Interviewer: The target is a transcriptional regulator from Actinomycetes, perhaps only one domain of it, and the binder is an 83-residue minibinder.
Target sequence: MAGKLLYRDIVPYETPSSLSALHGPASGVLELPITVHWGPSRRFDLSDTGQRRMAYRALVREGTPEVQEALLNETLLRAEWAELILPERCRALWEERFPELAA
Starting binder sequence: HNHNYNFTEEEVRRLFGLFLRTMDWIIDELKYGSKEYIRRKVEEQKDNYEVLMVYLIKYGLYDMAAQTKKEYEEFVKEVEENQ

A model of the two together, with the target as the first chain:
Amino acid sequence: MAGKLLYRDIVPYETPSSLSALHGPASGVLELPITVHWGPSRRFDLSDTGQRRMAYRALVREGTPEVQEALLNETLLRAEWAELILPERCRALWEERFPELAA
Amino acid sequence: HNHNYNFTEEEVRRLFGLFLRTMDWIIDELKYGSKEYIRRKVEEQKDNYEVLMVYLIKYGLYDMAAQTKKEYEEFVKEVEENQ
Repeated sequence: MAGKLLYRDIVPYETPSSLSALHGPASGVLELPITVHWGPSRRFDLSDTGQRRMAYRALVREGTPEVQEALLNETLLRAEWAELILPERCRALWEERFPELAA
Repeated sequence: HNHNYNFTEEEVRRLFGLFLRTMDWIIDELKYGSKEYIRRKVEEQKDNYEVLMVYLIKYGLYDMAAQTKKEYEEFVKEVEENQ
């Protein structure tokens, strides 16, 4: 059988209008919409590196532009970007749109 | 009090996509994830499968329900083969 089409390869990943539009909180507890993270807890402590990266990964992969702009913080995203584990197509899309993330 | 039992059809359609992509990611993680981590993720997918199927049927999204069932059954087989 030919290679299976993976759903992560056909999803239209979305990006914010600009990085400067990212006005999310820089600290505290972030609660994610269920359509971004479907699990027993949707609350993430931004002071904890693991929780922050899990929330940011989910927002980048699954967020609409509006959700991304409301919940991602530009300074934190730029600082964390290299450490986020993302599907290749998702990372490539964001870096094509925002080349400063690849620097 | 934080139950989301009243998903809109638009939310259900987004959860359908999220559910399918999550199974792809879990399959990739079989190669390096701890057994405890994988078991937890698989249990979460089972719970989400049951909820998603109820809503897909509620909204008459029968093609999506059939696809979800097919893909979930394949996912279960793949996980079992990699234990």
Where do they meet?

Designer: The target offers a mostly greasy surface with charges around it. One loop runs from I34 to P40, with W38 prominent. Y7 and I10 sit on a helix that leads into the loop V11 to E14. R61 and E62 lie on another helix, and I85 to R89 form a further edge. The binder's helix 1 supplies most of the contacts, helped by helices 2 and 3. Structures and outcomes alike are model predictions here, not experimental results.

Interviewer: The first candidate carries E11A, L18Y and V51L. What do those residues do beforehand?

Designer: On the binder's helix 1, E11 rests on the target's T35, and L18 touches T35 and E62. V51, on helix 2, sits against W38. Together the substitutions are predicted to impair binding badly, so the starting design remains the best design so far. The model finds no reliable placement for the new side chains. One possible reason is that Y18 brings a polar hydroxyl to a spot that held a purely greasy leucine.

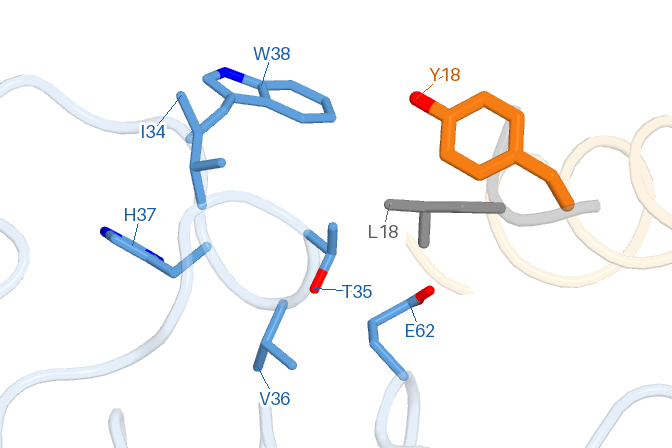
L18Y near the target's T35, W38 and E62, with the old side chain gray, the new one orange and the target's residues blue. Throughout, dashed lines are the polar contacts of just the one model drawn; only those that persist from model to model count as bonds in the text.

Interviewer: Next come L15F, R21P and Q67E.

Designer: L15 lies in helix 1 against the target's I34, T35 and W38. R21, further along, packs on Y7 and V11 and forms a salt bridge with E62. Q67, on helix 3, hydrogen-bonds to Y7. This trio is predicted to diminish binding sharply, and the best design so far stands. No dependable interface emerges. Proline tends to disrupt a helix and carries no charge for E62, which probably hurts.

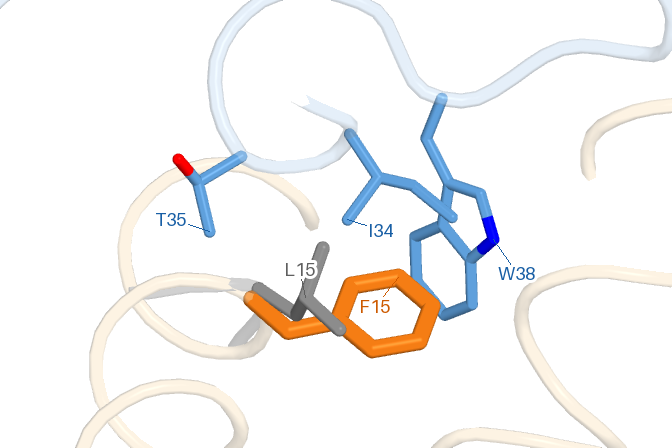
L15F laid onto the earlier design's pose, beside the target's I34, T35 and W38.

Interviewer: What about L18R, L20F and W25R, all on helix 1?

Designer: L18 touches the target's T35 and E62, L20 packs on Y7, and W25 covers R8, R61, E62 and P87. A large loss of binding is predicted, and nothing is carried forward. The new contacts can't be read with confidence. R25 would bring positive charge towards R8 and R61, a likely source of repulsion.

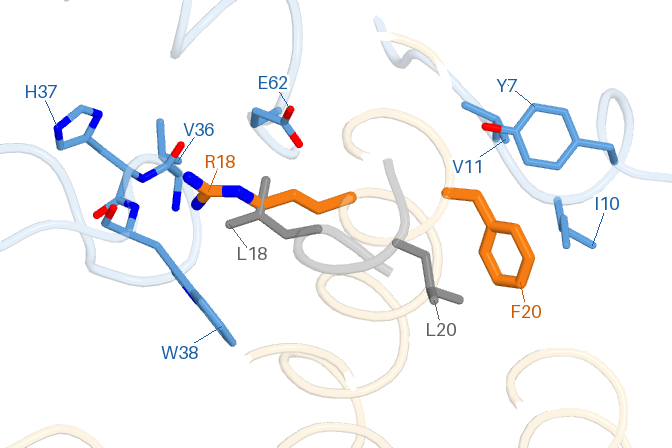
L18R and L20F, with the target's Y7, V11, W38 and E62 among the residues drawn.

Interviewer: Then F7S with L15W.

Designer: F7, in the loop before helix 1, packs on the target's I34, while L15 contacts I34, T35 and W38. The pair is predicted to impair binding by a wide margin, leaving the best design so far unchanged. Neither new residue has a trustworthy position. Serine is small and polar, so it probably gives up greasy contact at I34, and tryptophan may be too bulky where leucine fits.

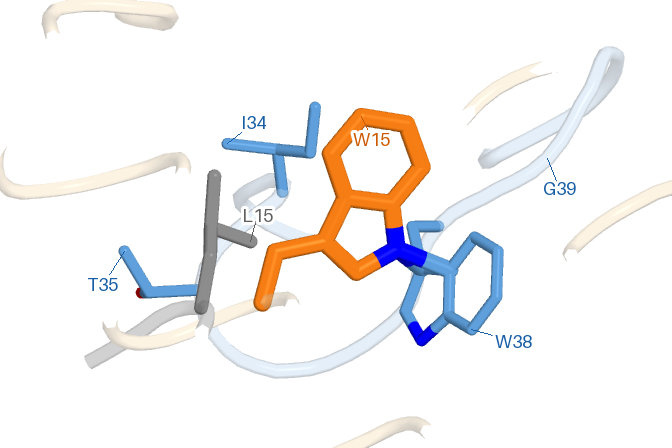
L15W beside the target's I34, T35, W38 and G39.

Interviewer: The next candidate has D24E and N48K.

Designer: D24, on helix 1, hydrogen-bonds to the backbone of the target's Y7 and R8. N48, on helix 2, packs on W38 and hydrogen-bonds to both its side chain and its backbone. The two substitutions are predicted to diminish binding, plainly though not drastically, so neither is kept. E24 now makes a salt bridge with R8, and K48 keeps its packing and its backbone hydrogen bond at W38. R21 also gains contact with Y13. The lost hydrogen bonds may outweigh these gains, but the contacts don't settle it.

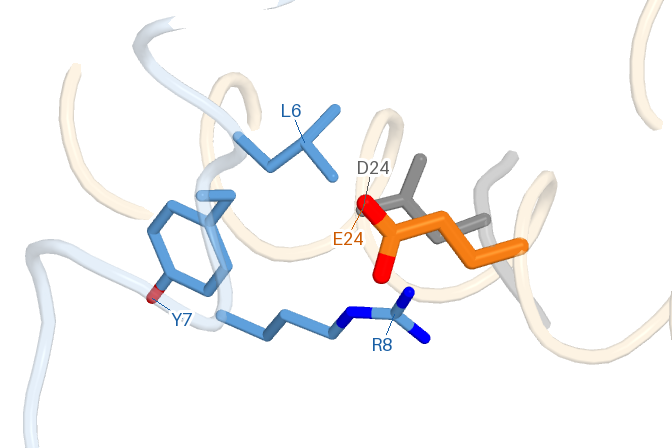
D24E near the target's L6, Y7 and R8.

Interviewer: Now R21F, D28P and E74Q.

Designer: R21 packs on the target's Y7 and V11 and pairs with E62. D28, near the end of helix 1, forms a salt bridge with R8, while E74, on helix 3, has no steady contact. Binding is predicted to suffer heavily, and the best design so far holds. The model commits to no arrangement. Two charged partners disappear at once, which is a reasonable explanation.

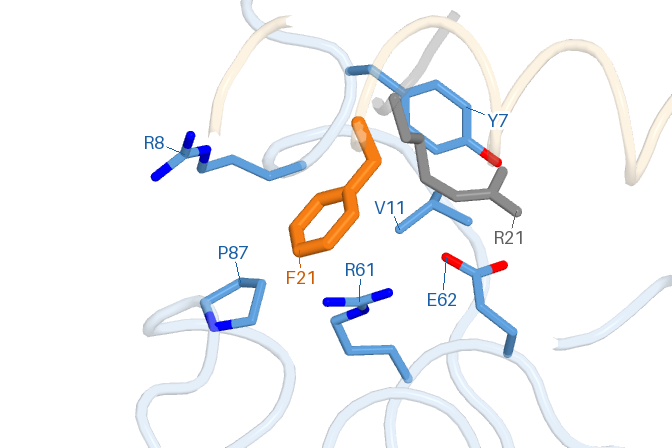
R21F, with the target's Y7, V11, R61 and E62 among the residues drawn.

Interviewer: And R14Q, R21S and E71K?

Designer: R14 packs on the target's T35 from helix 1. R21 has its salt bridge with E62 and its packing on Y7 and V11. E71, on helix 3, packs on and hydrogen-bonds to Y7. The combination is predicted to impair binding, clearly but less severely than most candidates up to here, and it is dropped. The modelled contacts are too uncertain to interpret. S21 is short and uncharged, so E62 probably loses its partner.

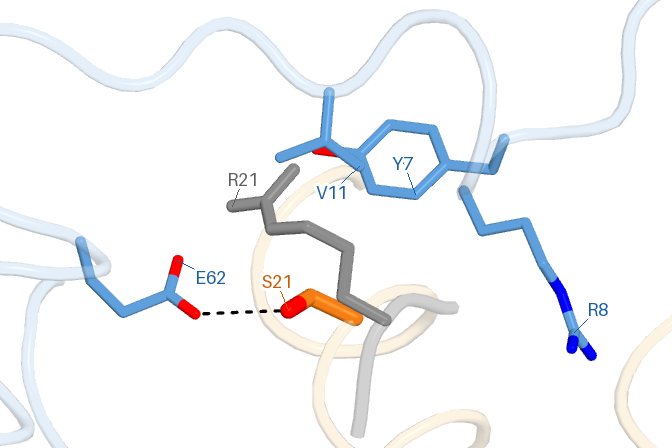
R21S near the target's Y7, R8, V11 and E62.

Interviewer: Next, E11G, R21F and L52F.

Designer: E11 touches the target's T35, R21 bridges to E62, and L52, on helix 2, packs on W38. The prediction is a steep drop in binding, so the best design so far is kept. No interface can be trusted. Phenylalanine again can't replace arginine's charge, and glycine may loosen the helix.

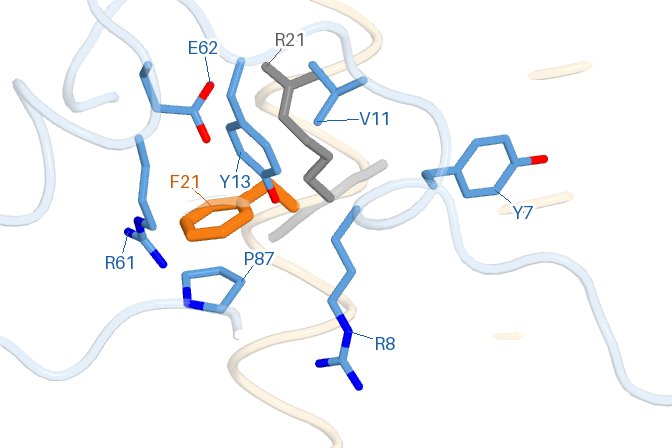
R21F laid onto the earlier design's pose, with the target's Y7, V11, Y13 and E62 among the residues drawn.

Interviewer: D28E and N48K come next.

Designer: D28 has its salt bridge with the target's R8, and N48 its packing and hydrogen bonds at W38. Predicted binding is essentially unchanged, so the best design so far stays as it is. E28 finds no steady partner, but D24 takes up a salt bridge with R8. K48 still packs on W38 and bonds to its backbone. Q67 gains packing on Y7, while W25 loses E62. One acid standing in for another at R8 plausibly explains the balance.

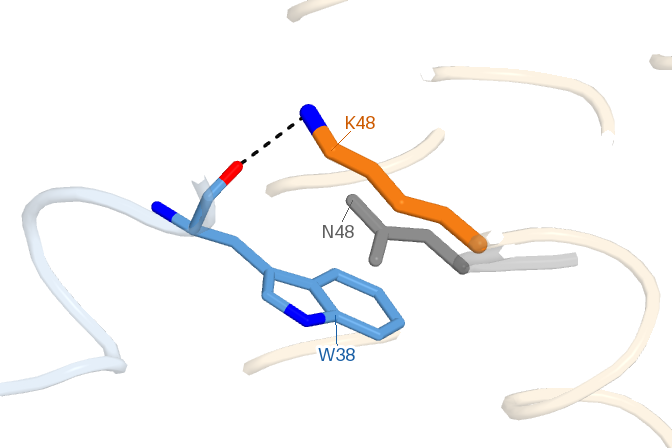
N48K beside the target's W38.

Interviewer: R14E, L18F and D28E?

Designer: All three are on helix 1: R14 rests on the target's T35, L18 on T35 and E62, and D28 pairs with R8. The set is predicted to diminish binding severely and isn't carried forward. None of the new side chains settles reliably. R14E reverses a charge on a side of the helix that approaches the target's E62, so repulsion is a fair suspicion, though the trio can't prove it.

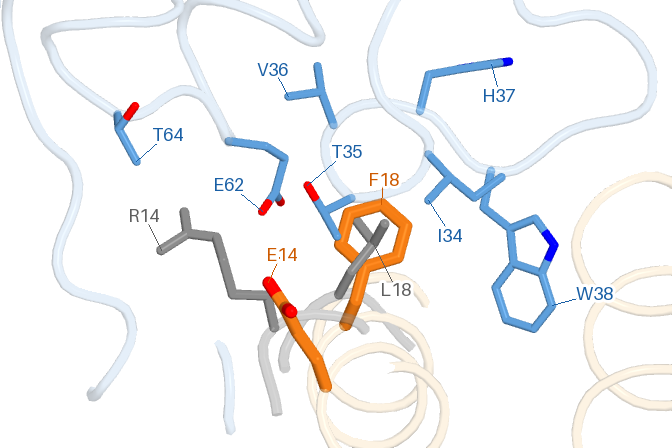
L18F and R14E, with the target's T35, V36, W38 and E62 among the residues drawn.

Interviewer: L15M, R21L and D28R follow.

Designer: L15 covers the target's I34, T35 and W38, R21 pairs with E62, and D28 pairs with R8. Binding is predicted to fall far below that of the best design so far, which remains. The pose is unresolved. L21 leaves E62 unpaired, and R28 would set positive charge against R8.

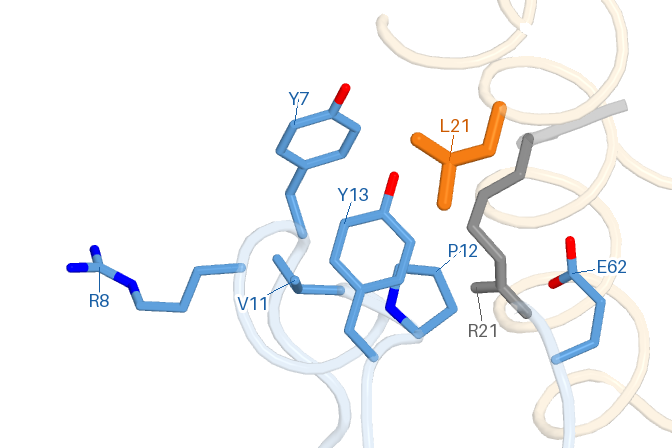
R21L near the target's Y7, V11, Y13 and E62, among others.

Interviewer: What happens with L15F and N48H?

Designer: L15 packs on the target's I34, T35 and W38, and N48 also packs on W38 while hydrogen-bonding to it. This candidate is predicted to impair binding strongly, so both original residues stay. The model offers no firm contacts. The larger ring at position 15 may crowd its surroundings, but the two effects can't be separated.

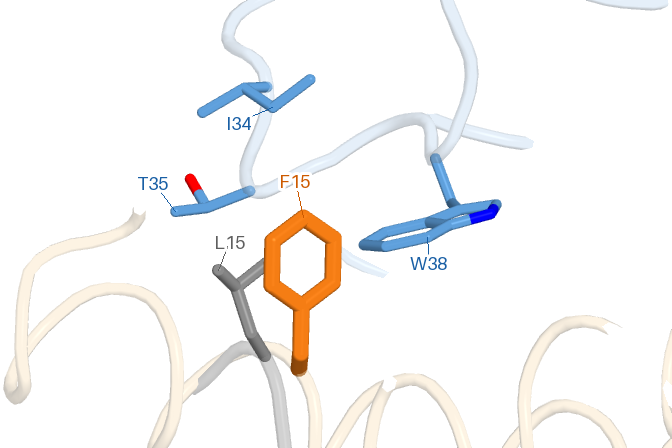
L15F beside the target's I34, T35 and W38.

Interviewer: And F19D, E44R and L52R?

Designer: F19, on helix 1, and L52, on helix 2, both pack on the target's W38, while E44, also on helix 2, touches P40. A major loss of binding is predicted, and the best design so far is untouched. No credible interface remains. Placing charges where two greasy residues met an aromatic one is the likely fault.

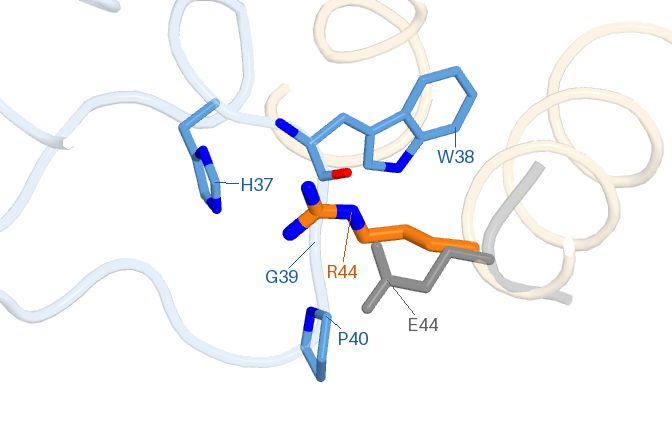
E44R laid onto the earlier design's pose, near the target's H37, W38, G39 and P40.

Interviewer: The next candidate combines L18F, D24E and N48K.

Designer: L18 touches the target's T35 and E62, D24 bonds to the backbone of Y7 and R8, and N48 packs on and bonds to W38. Together they are predicted to boost binding greatly, and all three enter the best design so far. The pose shifts. F18 now packs on V36, W38 and E62. E24 pairs with R89 and hydrogen-bonds to Y13, despite sitting near D9's like charge, and K48 keeps only its packing on W38. R14 gains a salt bridge with E14, while L52 loses W38. D24E and N48K without L18F are predicted to do worse than the start, so L18F makes the difference in this setting, probably through its broader aromatic surface.

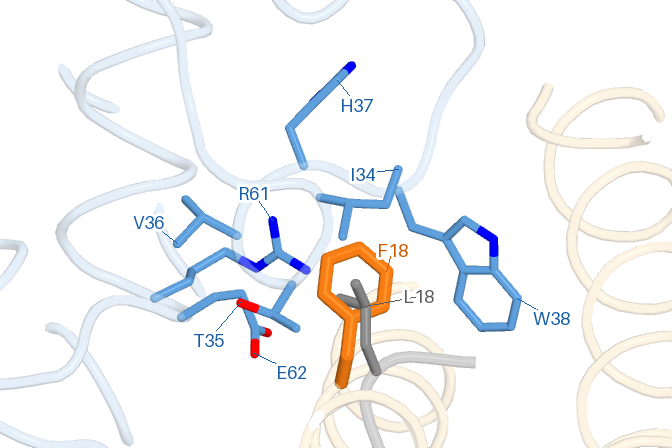
L18F, with the target's V36, W38 and E62 among the residues drawn.

Interviewer: On that design, E11V, R21Q and E24K are tried.

Designer: E11 packs on the target's T35. R21 now packs on V11, Y13 and E62, bonds to P12's backbone and keeps its salt bridge with E62. E24 pairs with R89. The substitutions are predicted to impair binding profoundly, so none is adopted. The new positions are unreliable. K24 would face R89 with like charge, and Q21 can't form the salt bridge, so lost charge pairing is the probable cause.

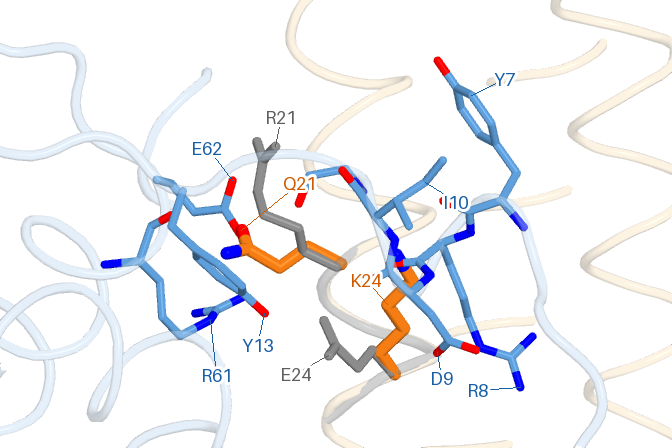
R21Q and E24K laid onto the earlier design's pose, with the target's D9, Y13 and E62 among the residues drawn.

Interviewer: Then R21M and I27E.

Designer: R21 has the same contacts with the target's V11, P12, Y13 and E62, and I27, on helix 1, has no steady contact. Predicted binding drops dramatically, and the best design so far persists. The model can't place the pair convincingly. Methionine has length but no charge for E62, and I27E may disturb the binder itself.

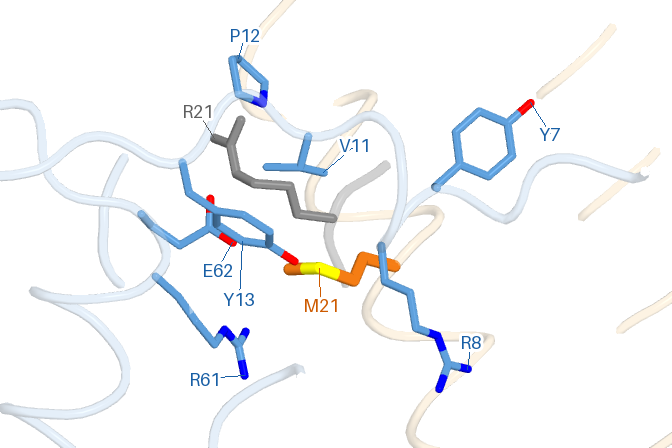
R21M, with the target's V11, P12, Y13 and E62 among the residues drawn.

Interviewer: D28E returns, this time with Q67L.

Designer: In the shifted pose, D28 sits close to the target's E88, a like charge, and Q67 packs on Y7. The pair is predicted to improve binding, a clear gain, and both become part of the best design so far. E28 packs on P87 and E88 and bonds to E88's backbone, although the like charges remain close. L67 packs on I10. T22 loses a hydrogen bond to R61, and W25 its contact with R57. Glutamate's extra length and leucine's greasy side chain may both help, but neither is tested alone.

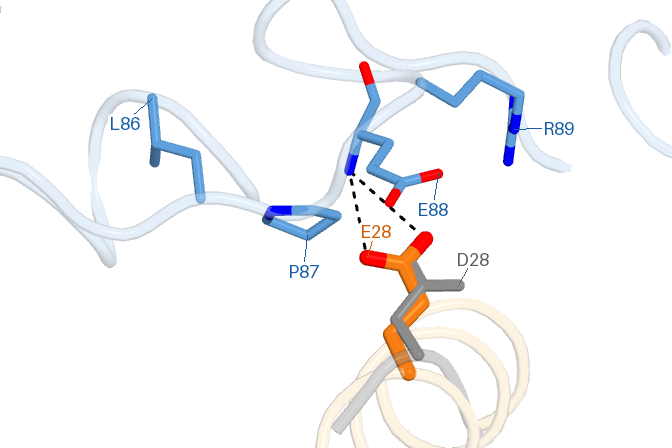
D28E near the target's L86, P87, E88 and R89.

Interviewer: What do H3F and E28V do?

Designer: H3, in the loop before helix 1, packs on the target's G39 and P40, and E28 has its contacts with P87 and E88. The two are predicted to diminish binding drastically, so H3 and E28 stay. Neither F3 nor V28 finds a steady contact. Valine is too short and nonpolar to replace glutamate's hydrogen bond, though the share of each substitution is unknown.

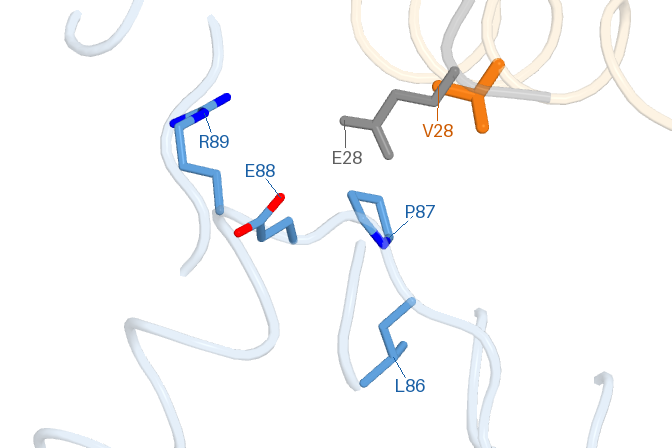
E28V near the target's L86, P87, E88 and R89.

Interviewer: Which design ends up on top?

Designer: That was the last candidate. The overall best is the one that adds D28E and Q67L to L18F, D24E and N48K, and it is predicted to bind far better than the start.
Final binder sequence: HNHNYNFTEEEVRRLFGFFLRTMEWIIEELKYGSKEYIRRKVEEQKDKYEVLMVYLIKYGLYDMAALTKKEYEEFVKEVEENQ

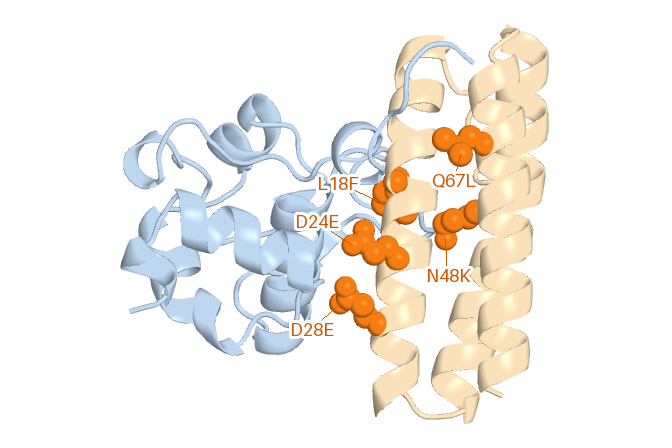
The whole final complex, target pale blue and binder pale orange, with the side chains that differ from the start as orange spheres.

Interviewer: So what does this target want from a binder?

Designer: The predictions favor a greasy helix 1 against the I34 to W38 loop, with leucine at 15 and phenylalanine at 18. Phenylalanine, tryptophan and methionine at 15 appear only in losing combinations, so leucine is the safer choice, not a proven need. At 18, phenylalanine succeeds in one combination and fails in another, so its partners matter.

Arginine at 21 has the most consistent support: every replacement tried loses its positive charge beside the target's E62, and every such candidate fares worse, though always alongside other substitutions. Glutamate at 24 suits R89 in the final pose, where lysine would probably clash. Glutamate at 28 reaches P87 and E88's backbone, and leucine at 67 suits I10. On helix 2, lysine at 48 is workable against W38, with V51 and L52 best left greasy.

What to avoid, with the doubt that grouped substitutions leave, is proline within helix 1, charge placed against W38, and positive charge facing R8, R61 or R89.